The target was beta-hydroxyacyl-ACP dehydratase from Bacteroidales.

Target sequence: MRLSCITRNGKSGIYTHQCKNQMTLKNNLYSIISLNRDNNSASVELLPDSLIYKAHFPERPITPGVCIIQIVTEILGELKGINLSLIEVTNVKFLEVLSPSETKTVSINFDKIIEEDNSIKVRGTVADEAKIYTKFSLIYK

Starting nanobody binder, numbered sequentially along the chain: QVQLVETGGGLVQPGGSLRLSCTASGFTSFDPVYTWYRQAPGKQRELVAVIILDPGRKNYTDSVRGRFTISRDNTKNMVYLQMNSLKPEDTAVYYCNVIIASSWGQGTQVTVSS

The predicted pose of the binder on its target:
Amino acid sequence: MRLSCITRNGKSGIYTHQCKNQMTLKNNLYSIISLNRDNNSASVELLPDSLIYKAHFPERPITPGVCIIQIVTEILGELKGINLSLIEVTNVKFLEVLSPSETKTVSINFDKIIEEDNSIKVRGTVADEAKIYTKFSLIYK
Amino acid sequence: QVQLVETGGGLVQPGGSLRLSCTASGFTSFDPVYTWYRQAPGKQRELVAVIILDPGRKNYTDSVRGRFTISRDNTKNMVYLQMNSLKPEDTAVYYCNVIIASSWGQGTQVTVSS
């Protein structure tokens, strides 16, 4: 059974097309190891063979900041089962360089999710057991 | 929110050339990563070309390396894909992306056929 952002067992192509319209980096830069909807987190594996990583980092590939934000966006979409449009970066701190040559797996953790009529505000981190790579506060939709 | 408009597609004979253009509008406060994707009939969308501005390097999927060139006009927020020596297997809808876009543009159809 293969997972998508919406179950393919539904025997309908409608919901898979919504996930496809949002996902730009899934399986091109990272893959999802696990999603935990109870605590609003995910574990992802970085893909060092990605065309993006291999473009210009011959010794130490670096995850571009825009890519980190997009990973967070795609993971939030997976956790909530919806398409999201980034409206605002309230705050983002890139605290440590995230390199797939040094770190294969990170967690995306949402410490706070506030859902309003027409927006979703989130705060969280991208981290592993040793480091916090990014702290983010973002507004969607 | 970022809006994407792709242009420059068309019908071309094998061996011909096309230049695709991408206009990205809207706000971005990050160093962008510009990409081109394509989707052939019955296939998943695939990443074809990438340009990362710092340090300005480019990469391509193997099937287009040496034939396609991605580039950016820094002054106009425009991204291009120069496609040379086109083959029937390059037939697809081509999409650009600036990574943080929340949705895809309509894309531009490239058809390589005699």

All structures and binding effects described here were computed rather than measured.

The first step, Asp31→Tyr/Val50→Thr, made predicted binding much weaker. Binder Val50 in CDR2 had packed against target Leu51 and Ile52, while Asp31 in CDR1 only grazed target Val66. The variant could not be placed reliably. A hydroxyl may have suited the hydrophobic patch poorly, though the bulky tyrosine could also have been responsible.

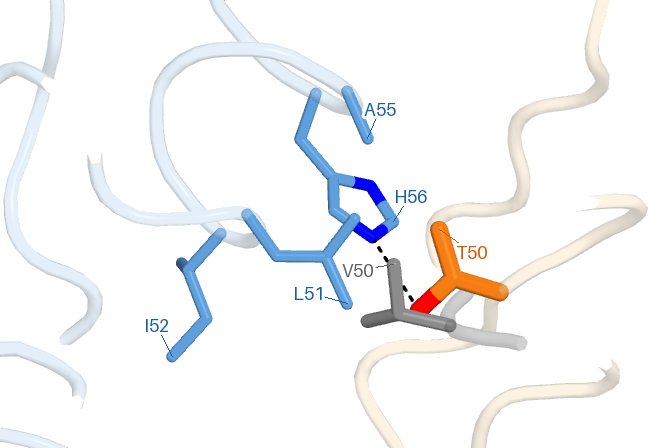
Val50→Thr beside target Leu51, Ile52, Ala55 and His56, with the old side chain gray, the new one orange and target residues blue. The close-ups each come from a single predicted structure, whose polar contacts are dashed; the text counts only contacts that most of the models share.

With Arg57→Glu, computed binding fell sharply. This CDR2 arginine had rested against target Ala55 and His56, and no dependable pose remained without it. Its long side chain or its positive charge may have mattered, since glutamate supplied neither.

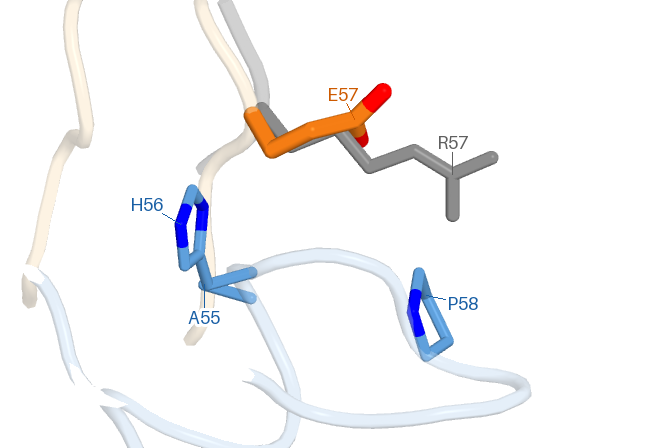
Arg57→Glu near target Ala55, His56 and Pro58.

Pro55→Ser/Arg57→Ser was predicted to be severely damaging, leaving the binder's position uncertain. Binder Pro55 had only brushed target His56, but proline can stiffen a loop. Serine at 57 was probably too short to replace the arginine's packing, although the two swaps could not be separated.

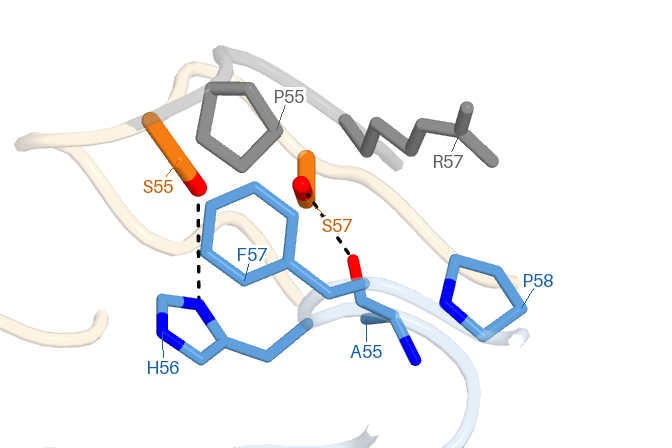
Pro55→Ser/Arg57→Ser near target Ala55, His56, Phe57 and Pro58.

The modelled interface deteriorated greatly with Ile52→Arg/Ser102→Met, and no credible complex emerged. Binder Ile52 in CDR2 had packed against the target's Ile52, Ala55 and His56, while Ser102 in CDR3 hydrogen-bonded to target Ser85. Either a charge on that largely nonpolar patch or the loss of the hydroxyl could have been costly.

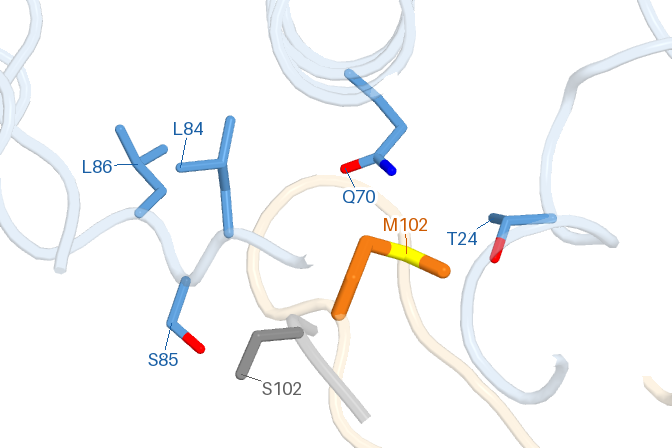
Ser102→Met near target Gln70, Leu84, Ser85 and Leu86.

Ile99→Thr alone greatly reduced predicted binding. The CDR3 isoleucine had nestled among target Leu25, Val66, Cys67 and Gln70, and the variant had no trustworthy pose. Threonine kept the branched shape but was smaller and more polar, suggesting that this site needed hydrophobic bulk.

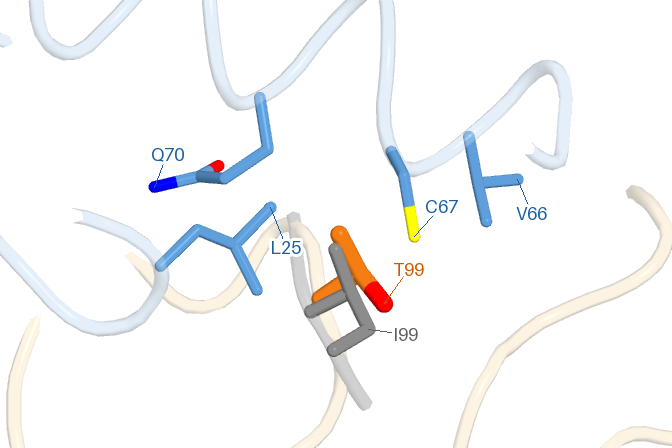
Ile99→Thr among target Leu25, Val66, Cys67 and Gln70.

Predicted binding was weaker with Val98→Leu/Ser102→Phe. Binder residue 98 lost its marginal contact with target Val66. The new phenylalanine lay against target Gln70, Thr73, Ser85 and Leu86 but could not retain the serine's hydrogen bond. Binder Ile100 gained target Ile69 and Leu86, while binder Phe30 left target Phe94. The added packing apparently did not offset the losses.

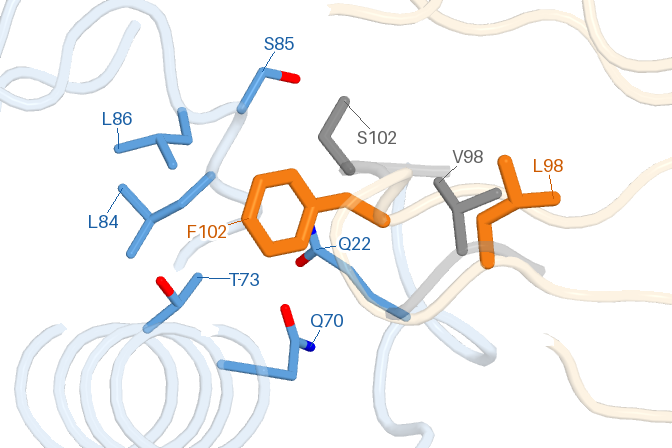
Val98→Leu/Ser102→Phe near target Gln70, Thr73, Ser85 and Leu86.

Computed binding also went down with Ser102→Gln. The glutamine packed against target Ser85 and Leu86, but the hydrogen bond disappeared and the binder shifted. Polarity alone was evidently insufficient here, perhaps because this side chain was too long to align its amide with a partner.

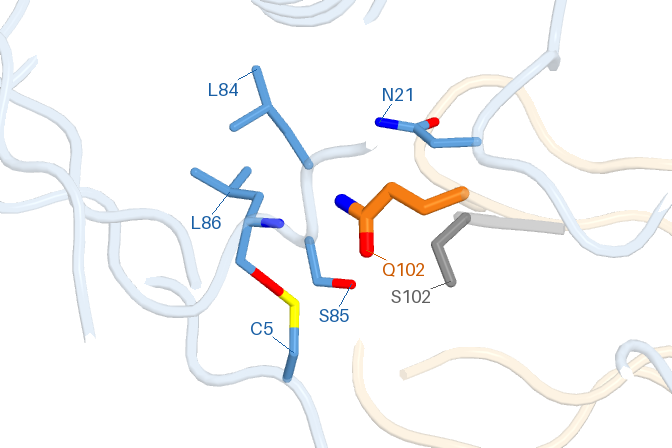
Ser102→Gln near target Leu84, Ser85 and Leu86, with the old binder laid onto the new pose.

Asn59→Asp/Ile99→Ser left predicted binding far weaker, with no reliable placement. Binder Asn59 in CDR2 had hydrogen-bonded to the backbone of target Leu51 and packed against Leu51 and Ala55. Aspartate lacked its hydrogen-bond donor, and serine removed still more hydrophobic surface from position 99 than threonine had. Either could have explained the result.

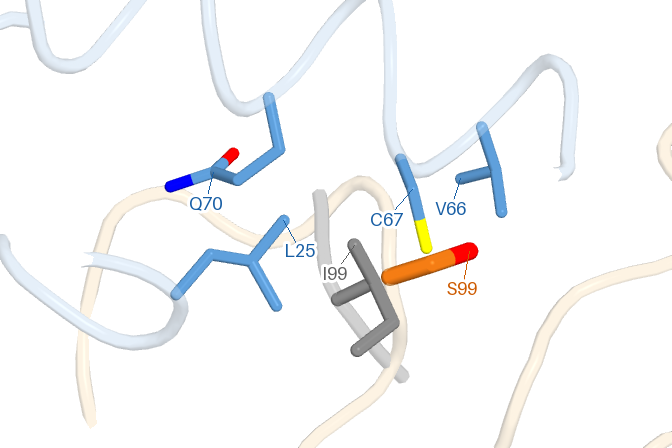
Ile99→Ser among target Leu25, Val66, Cys67 and Gln70, with the variant laid onto the earlier design's pose.

Phe30→Ser/Val33→Ile, both in CDR1, left predicted binding essentially unchanged. Binder Phe30 had covered target Val66, Ile69, Val89 and Phe94, whereas serine made no lasting contact. Isoleucine at 33 kept the valine's partners, target Pro64 and Val66. The ring may have contributed little, or the larger isoleucine may have compensated. Neither swap was retained at this step.

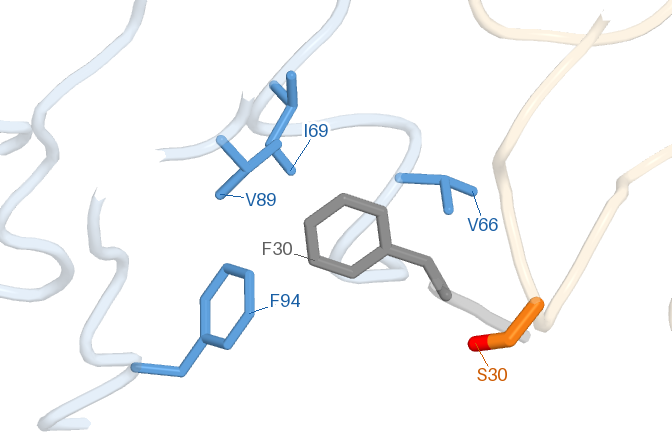
Phe30→Ser beside target Val66, Ile69, Val89 and Phe94.

Asn97→Tyr was predicted to be tolerated, without a clear gain. The larger CDR3 side chain turned a glancing contact with target Thr24 into packing, while binder Ile100 traded target Val66 for Gln70 and Leu86. These changes seemed to balance, and the parent sequence stayed as it was.

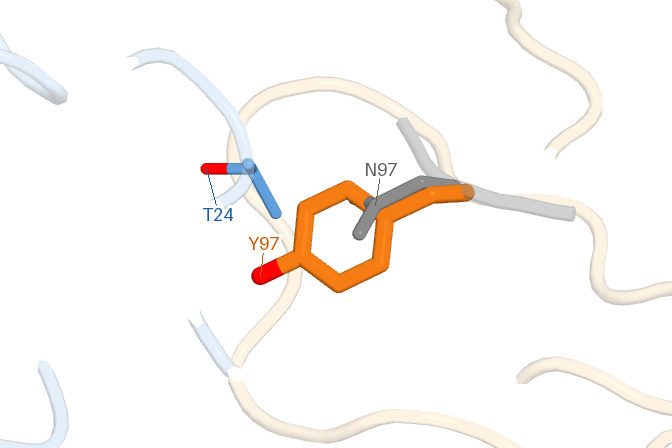
Asn97→Tyr beside target Thr24.

Val98→Thr brought a steep drop in computed binding and no convincing pose. Binder Val98 had scarcely reached target Val66, so its contacts did not explain the effect. It may have supported the shape of CDR3 from within.

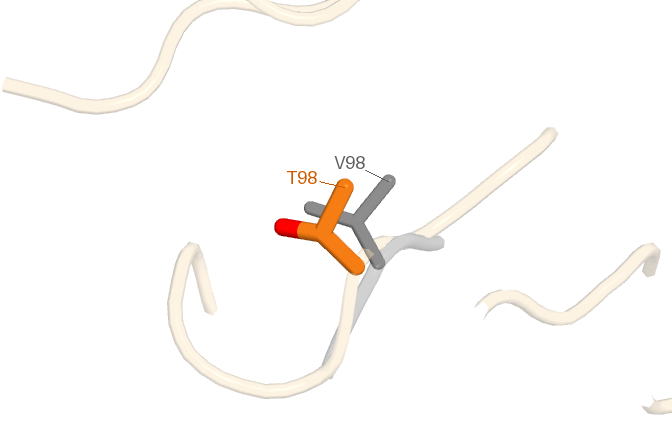
Val98→Thr, with no target residue close enough to be drawn.

Predicted binding was greatly reduced by Val50→Gly/Ser102→Val, and the binder's placement became unreliable. Glycine removed the side chain that had met target Leu51 and Ile52, while valine removed the hydroxyl that had bonded to target Ser85. Both losses were plausible causes.

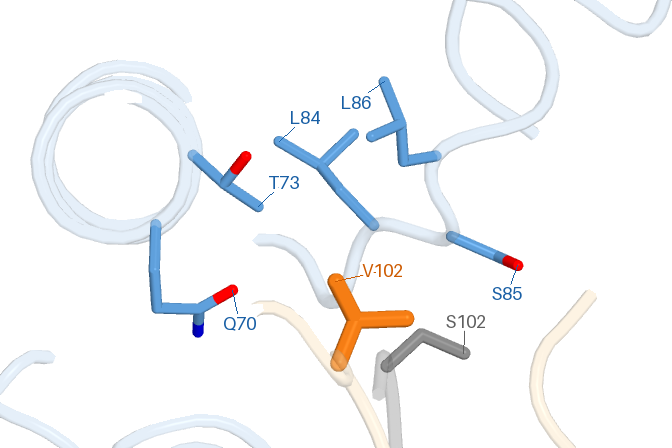
Ser102→Val near target Gln70, Thr73, Leu84 and Ser85, with the variant laid onto the earlier design's pose.

With Val33→Ile/Ser102→Asn, the modelled interface improved. Binder Ile33 still packed against target Pro64 and Val66. Asn102 exchanged the bond to target Ser85 for hydrogen bonds to target Gln70 and the backbone of Leu84, so its amide, on a shorter side chain than glutamine's, appeared to fit. Binder Asn97 also settled against target Thr24 and binder Ile100 against target Ile69, while binder Phe30 lost target Phe94. Neither swap was tested alone, and both entered the parent sequence.

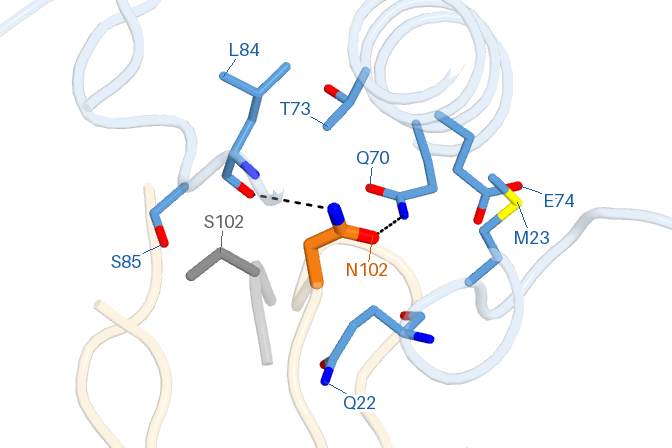
Ser102→Asn near target Gln70, Thr73, Leu84 and Ser85.

Phe30→Tyr/Arg57→Leu was predicted to be highly damaging and gave no dependable complex. In the new parent sequence, Arg57 hydrogen-bonded to the backbone of target His56, which leucine's side chain could not do. Tyrosine meanwhile added a hydroxyl to a ring that had lain against target Val66, Ile69 and Val89. The earlier results at 57 made the arginine's loss a likely contributor.

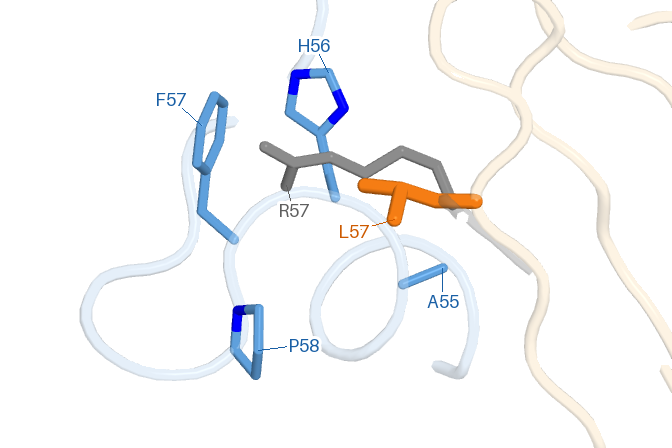
Arg57→Leu near target Ala55, His56, Phe57 and Pro58.

Computed binding declined with Ile33→Asn/Asn59→Gly. Binder residue 33 lost target Pro64 and only skimmed Val66, while glycine at 59 gave up the bond to target Leu51 and most of the packing there. Binder Arg45 lost a backbone hydrogen bond to target Asn21, binder Ile99 lost target Gln70, and binder Arg65 approached the similarly charged target Lys54. New contact between binder Asn102 and target Ser85 apparently did not compensate.

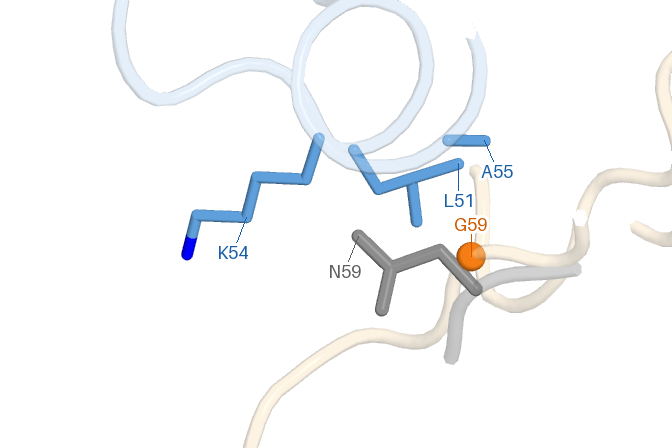
Asn59→Gly beside target Leu51, Lys54 and Ala55.

Leu53→Gly made predicted binding stronger and was carried into the parent sequence. Neither side chain at this CDR2 position held a persistent contact with the target. Elsewhere, binder Asn102 gained packing against target Thr73 and binder Asn97 lost target Thr24. The benefit was probably indirect, perhaps because glycine let the loop adopt a more favorable backbone shape.

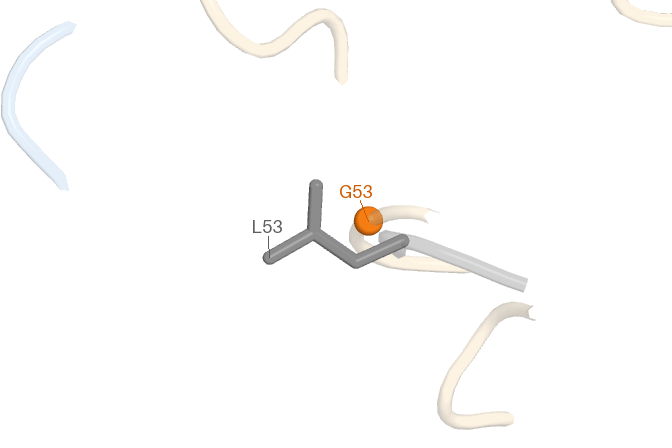
Leu53→Gly, with no target residue close enough to be drawn.

After Ser29→Gly/Ile99→Glu, the modelled interface deteriorated drastically, with no credible pose. Binder Ser29 in CDR1 had made only slight contact with target Val66. Glutamate brought a charge to the mostly hydrophobic site formed by target Leu25, Val66, Cys67 and Gln70. That fitted the earlier losses with polar residues at 99, although the glycine could have contributed.

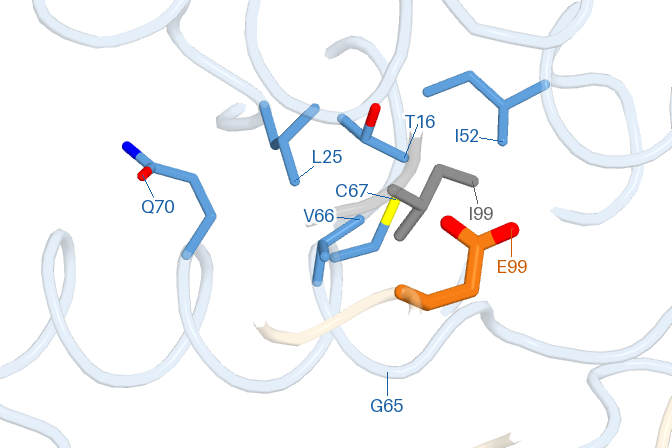
Ile99→Glu among target Leu25, Val66, Cys67 and Gln70.

The best design overall carried Val33→Ile/Leu53→Gly/Ser102→Asn. Its predicted binding was far stronger than that of the starting nanobody, although confidence in the modelled interface was only moderate.

Final sequence: QVQLVETGGGLVQPGGSLRLSCTASGFTSFDPIYTWYRQAPGKQRELVAVIIGDPGRKNYTDSVRGRFTISRDNTKNMVYLQMNSLKPEDTAVYYCNVIIANSWGQGTQVTVSS

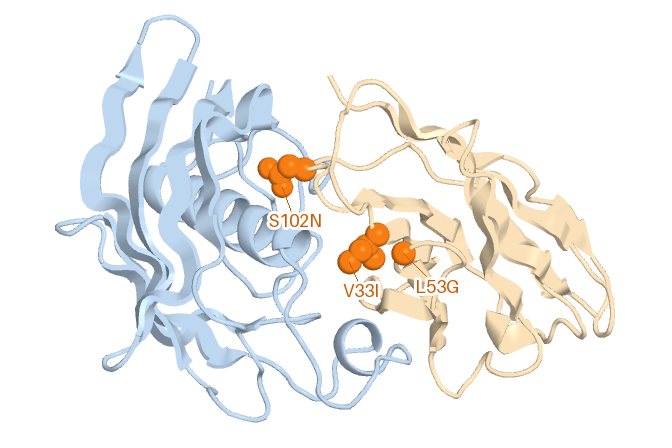
The whole final complex, with the target pale blue, the binder pale orange and side chains that differ from the start shown as orange spheres.

The predictions favored hydrophobic side chains around target Val66. Binder Ile99 had the clearest support, filling the site bounded by target Leu25, Val66, Cys67 and Gln70. Binder Ile33 covered target Pro64 and Val66, and binder Ile100 reached target Val66, Ile69 and Leu86, while Phe30 appeared less essential. On the patch formed by target Leu51, Ile52 and Ala55, the favored designs kept the binder's aliphatic Leu47, Val50 and Ile52, although none was tested alone.

Among polar contacts, the models favored binder Asn102 bridging target Gln70 and the Leu84 backbone, and binder Asn59 bonding to the target's Leu51 backbone. Framework Tyr37 and Trp104, never varied, bonded to the backbone of target Thr24 and Gln22, respectively. The predictions also favored glycine at binder position 53 and keeping Val98 and Arg57, even though none was a prominent contact in the final model. They argued against polar or charged residues at 99, threonine at 98, glutamate at 57 and glutamine at 102, and, less conclusively, against nonpolar residues at 102.